Student: A lysine projects from a helix beside a pair of methionines at this site on MtmC2, monomethylamine corrinoid protein 2 of Methanosarcina mazei. The target sequence is: MTNTEIFNKLTNAIVTQDIAGCAKLTQEALDAGISPLDIITKGLSPGMKIIGDKFEAAEIFLPQIMMSGKAMSSAMEILTPELEKTKVEGEEGTGLAITFVAEGDIHDIGHRLVTTMLGANGFDILDLGVDVLNETVIEEAAKRKGQKIILVGSALMTTSMLGQKDLMDRLREENLRDSVKCMFGGAPVSDKWIDEIGADATAENAAEAAKVALNVMK

The starting antibody Fv, numbered sequentially along each chain, is: VH: QVQLVESGGGVVQPGRSLRLSCAASGFTFSRYAMHWVRQAPGKGLEWVAVISFHGDYKYSVDSVKGRFTISRDNSKNTLFLQMNSLRAEDTAVYYCARYYDYSDAFDVWGQGTTVTVSS VL: QSVLTQPPSVSAAPGQKVTISCSGSSSNIGKNYVYWYQQLPGTAPKLLIYDNNKRPSGIPDRFSGSKSGTSTTLGITGLQTGDEADYYCGAWDSSLSAWVFGGGTKLTVL

Modelled complex:
Amino acid sequence: MTNTEIFNKLTNAIVTQDIAGCAKLTQEALDAGISPLDIITKGLSPGMKIIGDKFEAAEIFLPQIMMSGKAMSSAMEILTPELEKTKVEGEEGTGLAITFVAEGDIHDIGHRLVTTMLGANGFDILDLGVDVLNETVIEEAAKRKGQKIILVGSALMTTSMLGQKDLMDRLREENLRDSVKCMFGGAPVSDKWIDEIGADATAENAAEAAKVALNVMK
Amino acid sequence: QVQLVESGGGVVQPGRSLRLSCAASGFTFSRYAMHWVRQAPGKGLEWVAVISFHGDYKYSVDSVKGRFTISRDNSKNTLFLQMNSLRAEDTAVYYCARYYDYSDAFDVWGQGTTVTVSS
Amino acid sequence: QSVLTQPPSVSAAPGQKVTISCSGSSSNIGKNYVYWYQQLPGTAPKLLIYDNNKRPSGIPDRFSGSKSGTSTTLGITGLQTGDEADYYCGAWDSSLSAWVFGGGTKLTVL
């Protein structure tokens, strides 16, 4: 089975809520020597994007997106230990990544992936979870003023993005904007949006997010 | 100390309505999808409905679609099931259940509240 | 007619071992993880096994789960009178887009 065939099967397993099949294909891909990163970025994440687009378009409903999320989570349960084996011991002061999903109504499918990739790339992690109020993010950043901090927020839905602007406005109001770097991602987030709200960066996927975060923190 | 407590059950005639409540405590309610599962007398379990974290997304099984509405009030840590146009076959113990993403399972259940639909 | 098929009852003496079977199809057990719930008389169901063979915190290791093909089995060793309960298997069914359960197995400890 070619790598392209494996990636297409992984994508389809996510889209069709084939939880056991997704876990099995993930292990087969590892056994075939495919890197955990390639499995995520070329097989799994494309499936989640498809399912997110279908959910937003009302082509599928809450149970299906929940179960596609479980398929992703079952694959990540296998991949997370493998990613940790390849963790590069970071130079002192890589930084603290404060990760969160802005206020929203979908469980944290992409958030855990981004958090895992940041940790694997040497960041210390403060994972605030989902449905995080901007005030909570501000409080955690203020507690740690003087530390090397990147705020990493995720959105799955377009309506979740408006809170990113509010967060940037509040960081400026609280005189914290220069104390932190700010990166936002998710399917609806664009470079134009990042420029509009005055944030530092965006990324197309979790693997890119880790690379971009490292560059921003230099 | 994680706990779910249902209330609002009773005996009603067919065609009538009931509203069930489920009070949650000991966990951050707004971070979980919540479900209703029912059990007819002497029968097994039947999944009924699910609601997302903020209540923007809901889904019910076909047998109750259009008659039952799941809802939640996160400020009061309370899950609801509005049951309209009740039928004899809706007679059951109704459980609220927490769905835990990591185990993909109903990991916390309430004690249940009994709904009896008879003339 | 439950989507998942369980024997209606099983029995064994205290200290013995028992297994409870659950049969499904390629759209549920064959594709998806299986779960077991214990329901003691007059009480709510309790999660006993998740993801085929994992135990939540507080569930003793004398409870075990396994899955093969479209079937799953709950194993209970060192039976105690307190194990007398109804046991249900559960799974997501991809064709029905619903969580489905077995009809239940009553365990009697003689």

Tutor: That lysine is target K70, which pairs with light-chain D51, while both antibody chains cover the hydrophobic patch of target L62, P63, M66 and M67. All structures and binding outcomes here are computed, not measured.

Student: Evaluate heavy-chain Y100S, D101F and D104G: better binder, worse or equivalent?

Tutor: Equivalent, by prediction. Heavy-chain D101 sits near like-charged target D108, whereas phenylalanine lies against target G69, K70, S73 and R112. The glycine gives up most contact with K70, perhaps offsetting that gain. Heavy-chain position 100 makes no lasting contact either way.

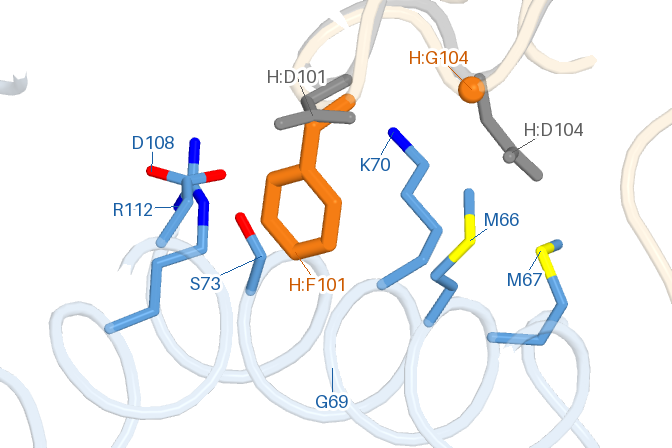
Heavy-chain D101F and D104G near target K70, D108 and R112, with old side chains gray, new ones orange and target residues blue. The close-ups each come from a single predicted structure, whose polar contacts are dashed; the discussion ignores those that don't recur across predictions.

Student: Do heavy-chain D101H and D104G make a better or worse binder?

Tutor: A far worse one, as modelled. The same aspartates near target D108 and K70 are removed, but no reliable pose emerges, so contacts cannot explain the difference.

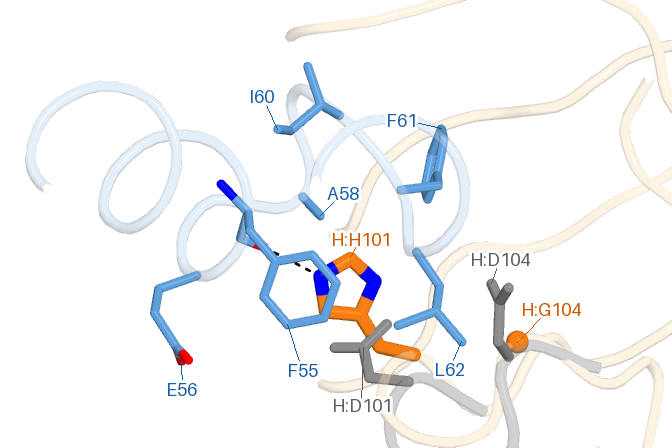
Heavy-chain D101H and D104G, with target F55, F61 and L62.

Student: Rate heavy-chain I51E with light-chain D51N: helps, hurts or neutral?

Tutor: It hurts predicted binding greatly, leaving the pose uncertain. Asparagine cannot keep the salt bridge to target K70, and glutamate puts charge in place of a probably buried isoleucine that only grazes target L62. Either could be responsible.

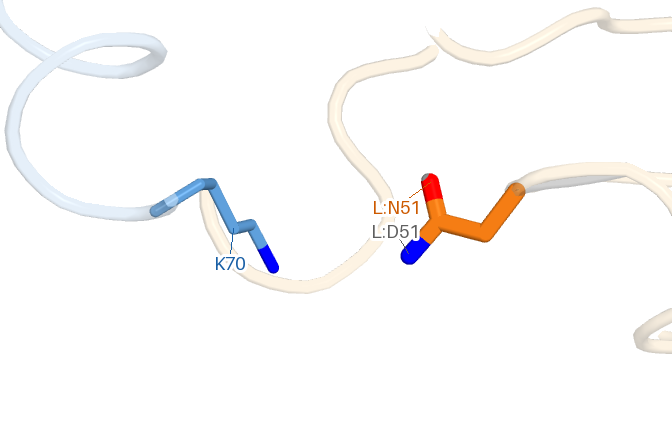
Light-chain D51N, with target K70.

Student: Are heavy-chain V50I and D104G good or bad news for binding?

Tutor: Neither, in the prediction. Isoleucine adds target P63 to valine's contacts with L62 and M66, but glycine hardly reaches target K70, and heavy-chain S52 and F53 lose hydrogen bonds to target D105. The starting design remains the current lead.

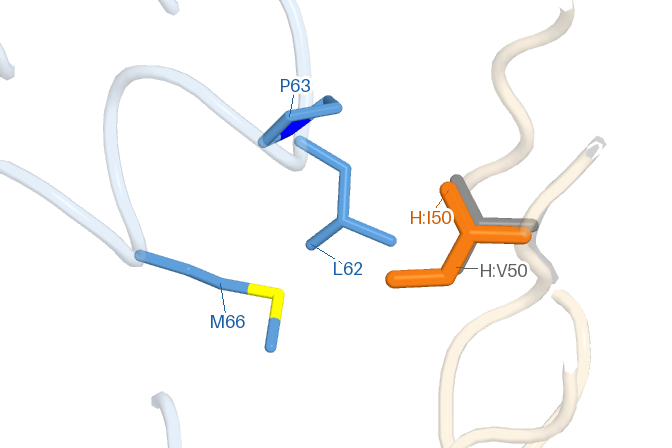
Heavy-chain V50I, with target L62, P63 and M66.

Student: If heavy-chain Y100T and D104G are the only differences, does binding stay the same?

Tutor: No, it is predicted to increase, and this mutant becomes the current lead. Neither residue at heavy-chain position 100 holds the target, and glycine again loosens contact with target K70. Light-chain W99 gains target M66, but it also does so in the first mutant, so the contacts leave the improvement unexplained.

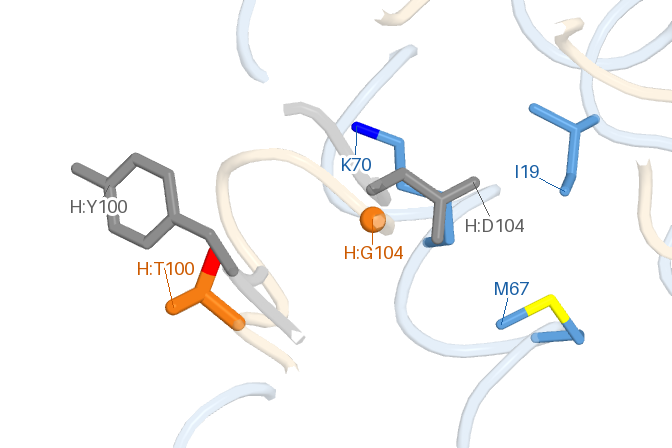
Heavy-chain Y100T and D104G, with target I19, M67 and K70.

Student: Evaluate heavy-chain D56F and Y59N with light-chain G30F and W92I: better, worse or equivalent?

Tutor: Far worse by prediction, with no dependable pose. In the current lead, heavy-chain Y59 rests on target F61 and P63, and light-chain W92 on target P63 and M67. Losing those rings plausibly uncovers the hydrophobic patch, though the new phenylalanines might also crowd the rim.

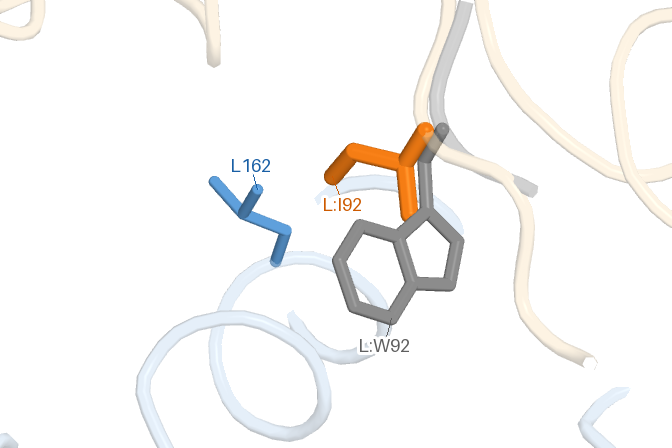
Light-chain W92I, with target L162.

Student: Do heavy-chain D101W and Y102D make the binder better or worse?

Tutor: Neither; predicted binding stays comparable. Tryptophan spreads over target M66, I106, D108 and R112. The current lead's salt bridge to R112 passes from heavy-chain position 101 to 102, so the charge pairing survives, but the added packing brings no evident benefit.

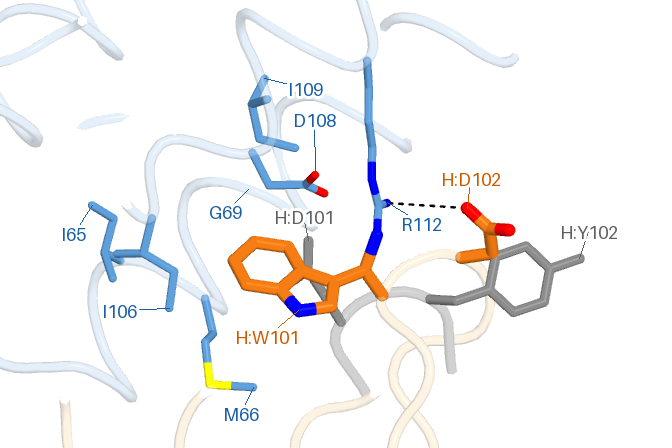
Heavy-chain D101W and Y102D, with target M66, I106, D108 and R112.

Student: Rate heavy-chain A33L and D56K with light-chain W92Y and S97K: helps, hurts or neutral?

Tutor: It hurts badly in the model, and the placement is unreliable. Light-chain W92's packing on target P63 and M67 is at risk, as is light-chain S97's hydrogen bond to target Q64. Leucine may also be too long beside target M66, but no substitution is isolated.

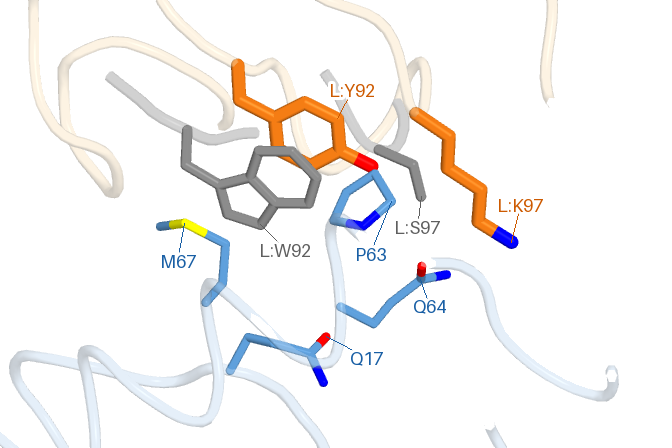
Light-chain W92Y and S97K, with target P63, Q64 and M67.

Student: Are heavy-chain T100D and D101L good or bad news?

Tutor: Neither, as computed. Leucine only brushes target K70 and R112, shedding both the like-charge approach to target D108 and the salt bridge to R112; these effects may cancel. Heavy-chain position 100 still has no stable partner.

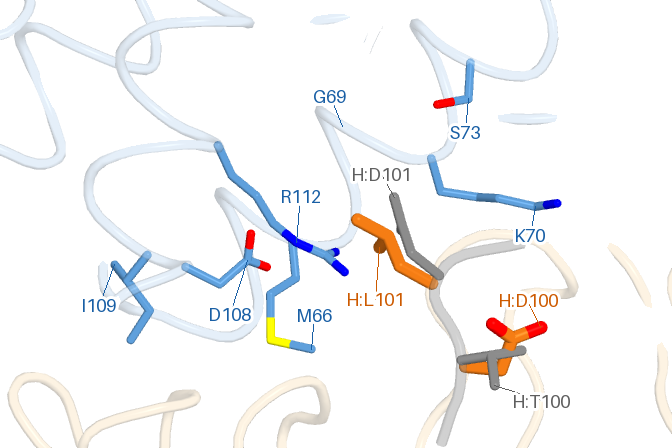
Heavy-chain T100D and D101L, with target K70, D108 and R112.

Student: With only heavy-chain R31S, A33V and T100Y and light-chain G90Q changed, does binding stay the same?

Tutor: No, it is expected to increase, and all four enter the current lead. Valine nestles against target M66, which alanine scarcely reaches. Serine drops arginine's faint contacts with target V130 and D131, while the restored tyrosine and the glutamine make no persistent target contact. Better hydrophobic filling by valine is plausible, though it cannot take sole credit.

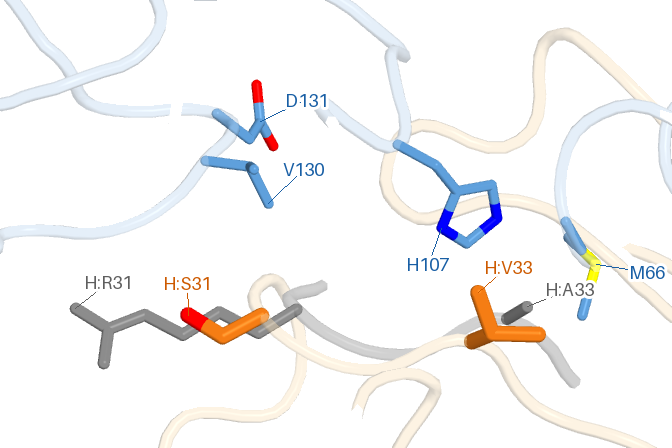
Heavy-chain A33V and R31S, with target M66, V130 and D131.

Student: Evaluate heavy-chain I51F with light-chain K31R, Y35E and W99Y: better, worse or equivalent?

Tutor: Far worse, as predicted, and without a trustworthy pose. Beforehand, light-chain W99 covers target P63, M66 and M67, and light-chain K31 bonds backbone to backbone with target I19 and A20. A smaller ring may cover less, while the other substitutions could distort the loops.

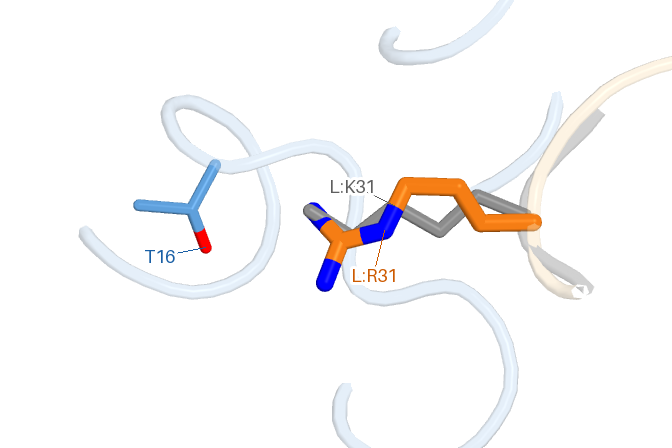
Light-chain K31R, with target T16.

Student: Do heavy-chain S31R, D56S and G104A give a better or worse binder?

Tutor: Neither; modelled binding is similar. Alanine reaches target K70 where glycine does not, and arginine finds no steady partner. Replacing heavy-chain D56 removes both a like-charge approach and a backbone hydrogen bond to target D105, possibly an even trade.

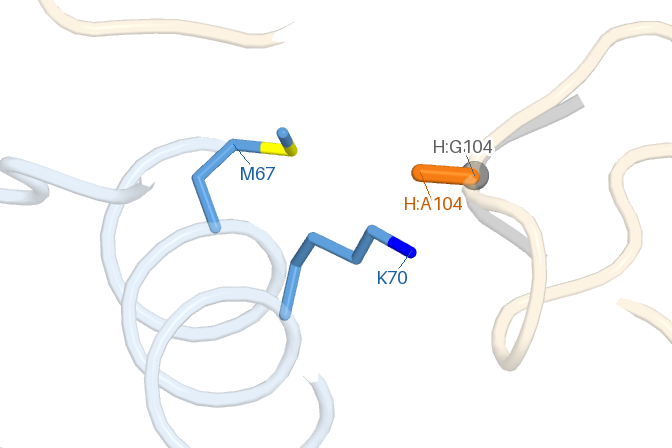
Heavy-chain G104A, with target M67 and K70.

Student: Rate heavy-chain S30R, F53Y, H54S and G104A: helps, hurts or neutral?

Tutor: It helps slightly in the prediction, making this the current lead. Arginine turns a faint contact with target D131 into a salt bridge, perhaps compensating for the histidine's lost hydrogen bonds to target D105 and D131. The ring at heavy-chain position 53 shifts from target I106 to D105 and V130. Alanine meets target K70, as it does in the preceding neutral mutant, so credit stays with the group.

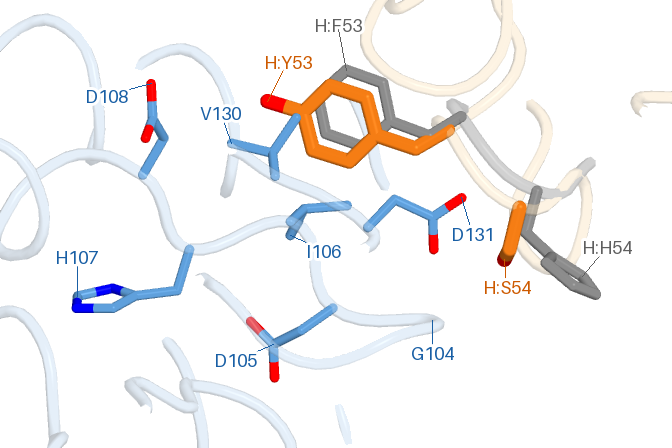
Heavy-chain F53Y and H54S, with target D105, I106, V130 and D131.

Student: Is heavy-chain S103Y with light-chain N32I and Y33D good or bad news?

Tutor: Neither for predicted binding, so the current lead stands. Aspartate loses most of light-chain Y33's packing on target I19, A20, K70 and S74, while isoleucine settles against I19. Heavy-chain Y103 holds nothing steadily, but new links from heavy-chain R30 to target E103 and heavy-chain Y102 to target R112 may compensate.

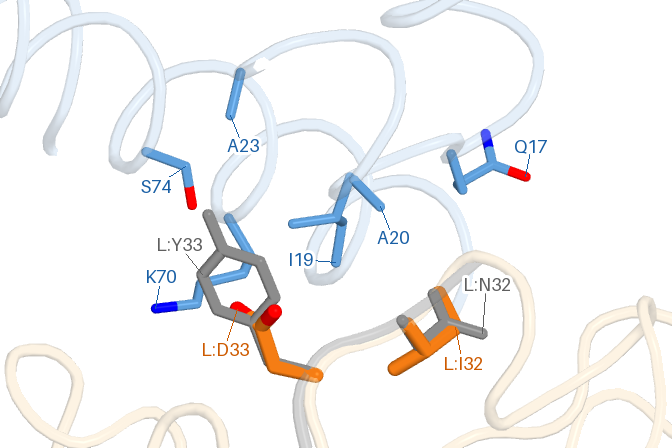
Light-chain N32I and Y33D, with target I19, A20, K70 and S74.

Student: Which design comes out best overall?

Tutor: The one carrying heavy-chain S30R, R31S, A33V, F53Y, H54S and D104A plus light-chain G90Q. It is predicted to bind far better than the start, with moderate confidence in its interface. Its sequence is: VH: QVQLVESGGGVVQPGRSLRLSCAASGFTFRSYVMHWVRQAPGKGLEWVAVISYSGDYKYSVDSVKGRFTISRDNSKNTLFLQMNSLRAEDTAVYYCARYYDYSAAFDVWGQGTTVTVSS VL: QSVLTQPPSVSAAPGQKVTISCSGSSSNIGKNYVYWYQQLPGTAPKLLIYDNNKRPSGIPDRFSGSKSGTSTTLGITGLQTGDEADYYCQAWDSSLSAWVFGGGTKLTVL

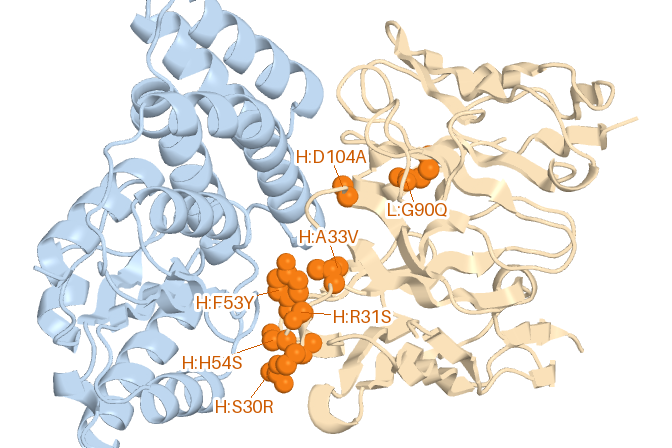
The final complex, with the target pale blue, the binder pale orange and side chains that differ from the start as orange spheres.

Student: What does this target want from a binder?

Tutor: The predictions favor aromatic cover over target F61, L62, P63, M66 and M67, supplied by heavy-chain Y57, Y59 and Y99 and light-chain W92 and W99, with compact hydrophobic residues at heavy-chain positions 33 and 50. Around that patch, complementary charges pair light-chain D51 with target K70, light-chain K54 with target E77, and heavy-chain R30 with target D131. The improved designs have a small residue at heavy-chain position 104, while extra bulk at heavy-chain position 101 shows no advantage.

The predictions caution against replacing those light-chain tryptophans, light-chain D51, or heavy-chain I51 or Y59, and against pairing heavy-chain D101H with D104G. Each warning comes from combined substitutions, so individual blame remains an inference.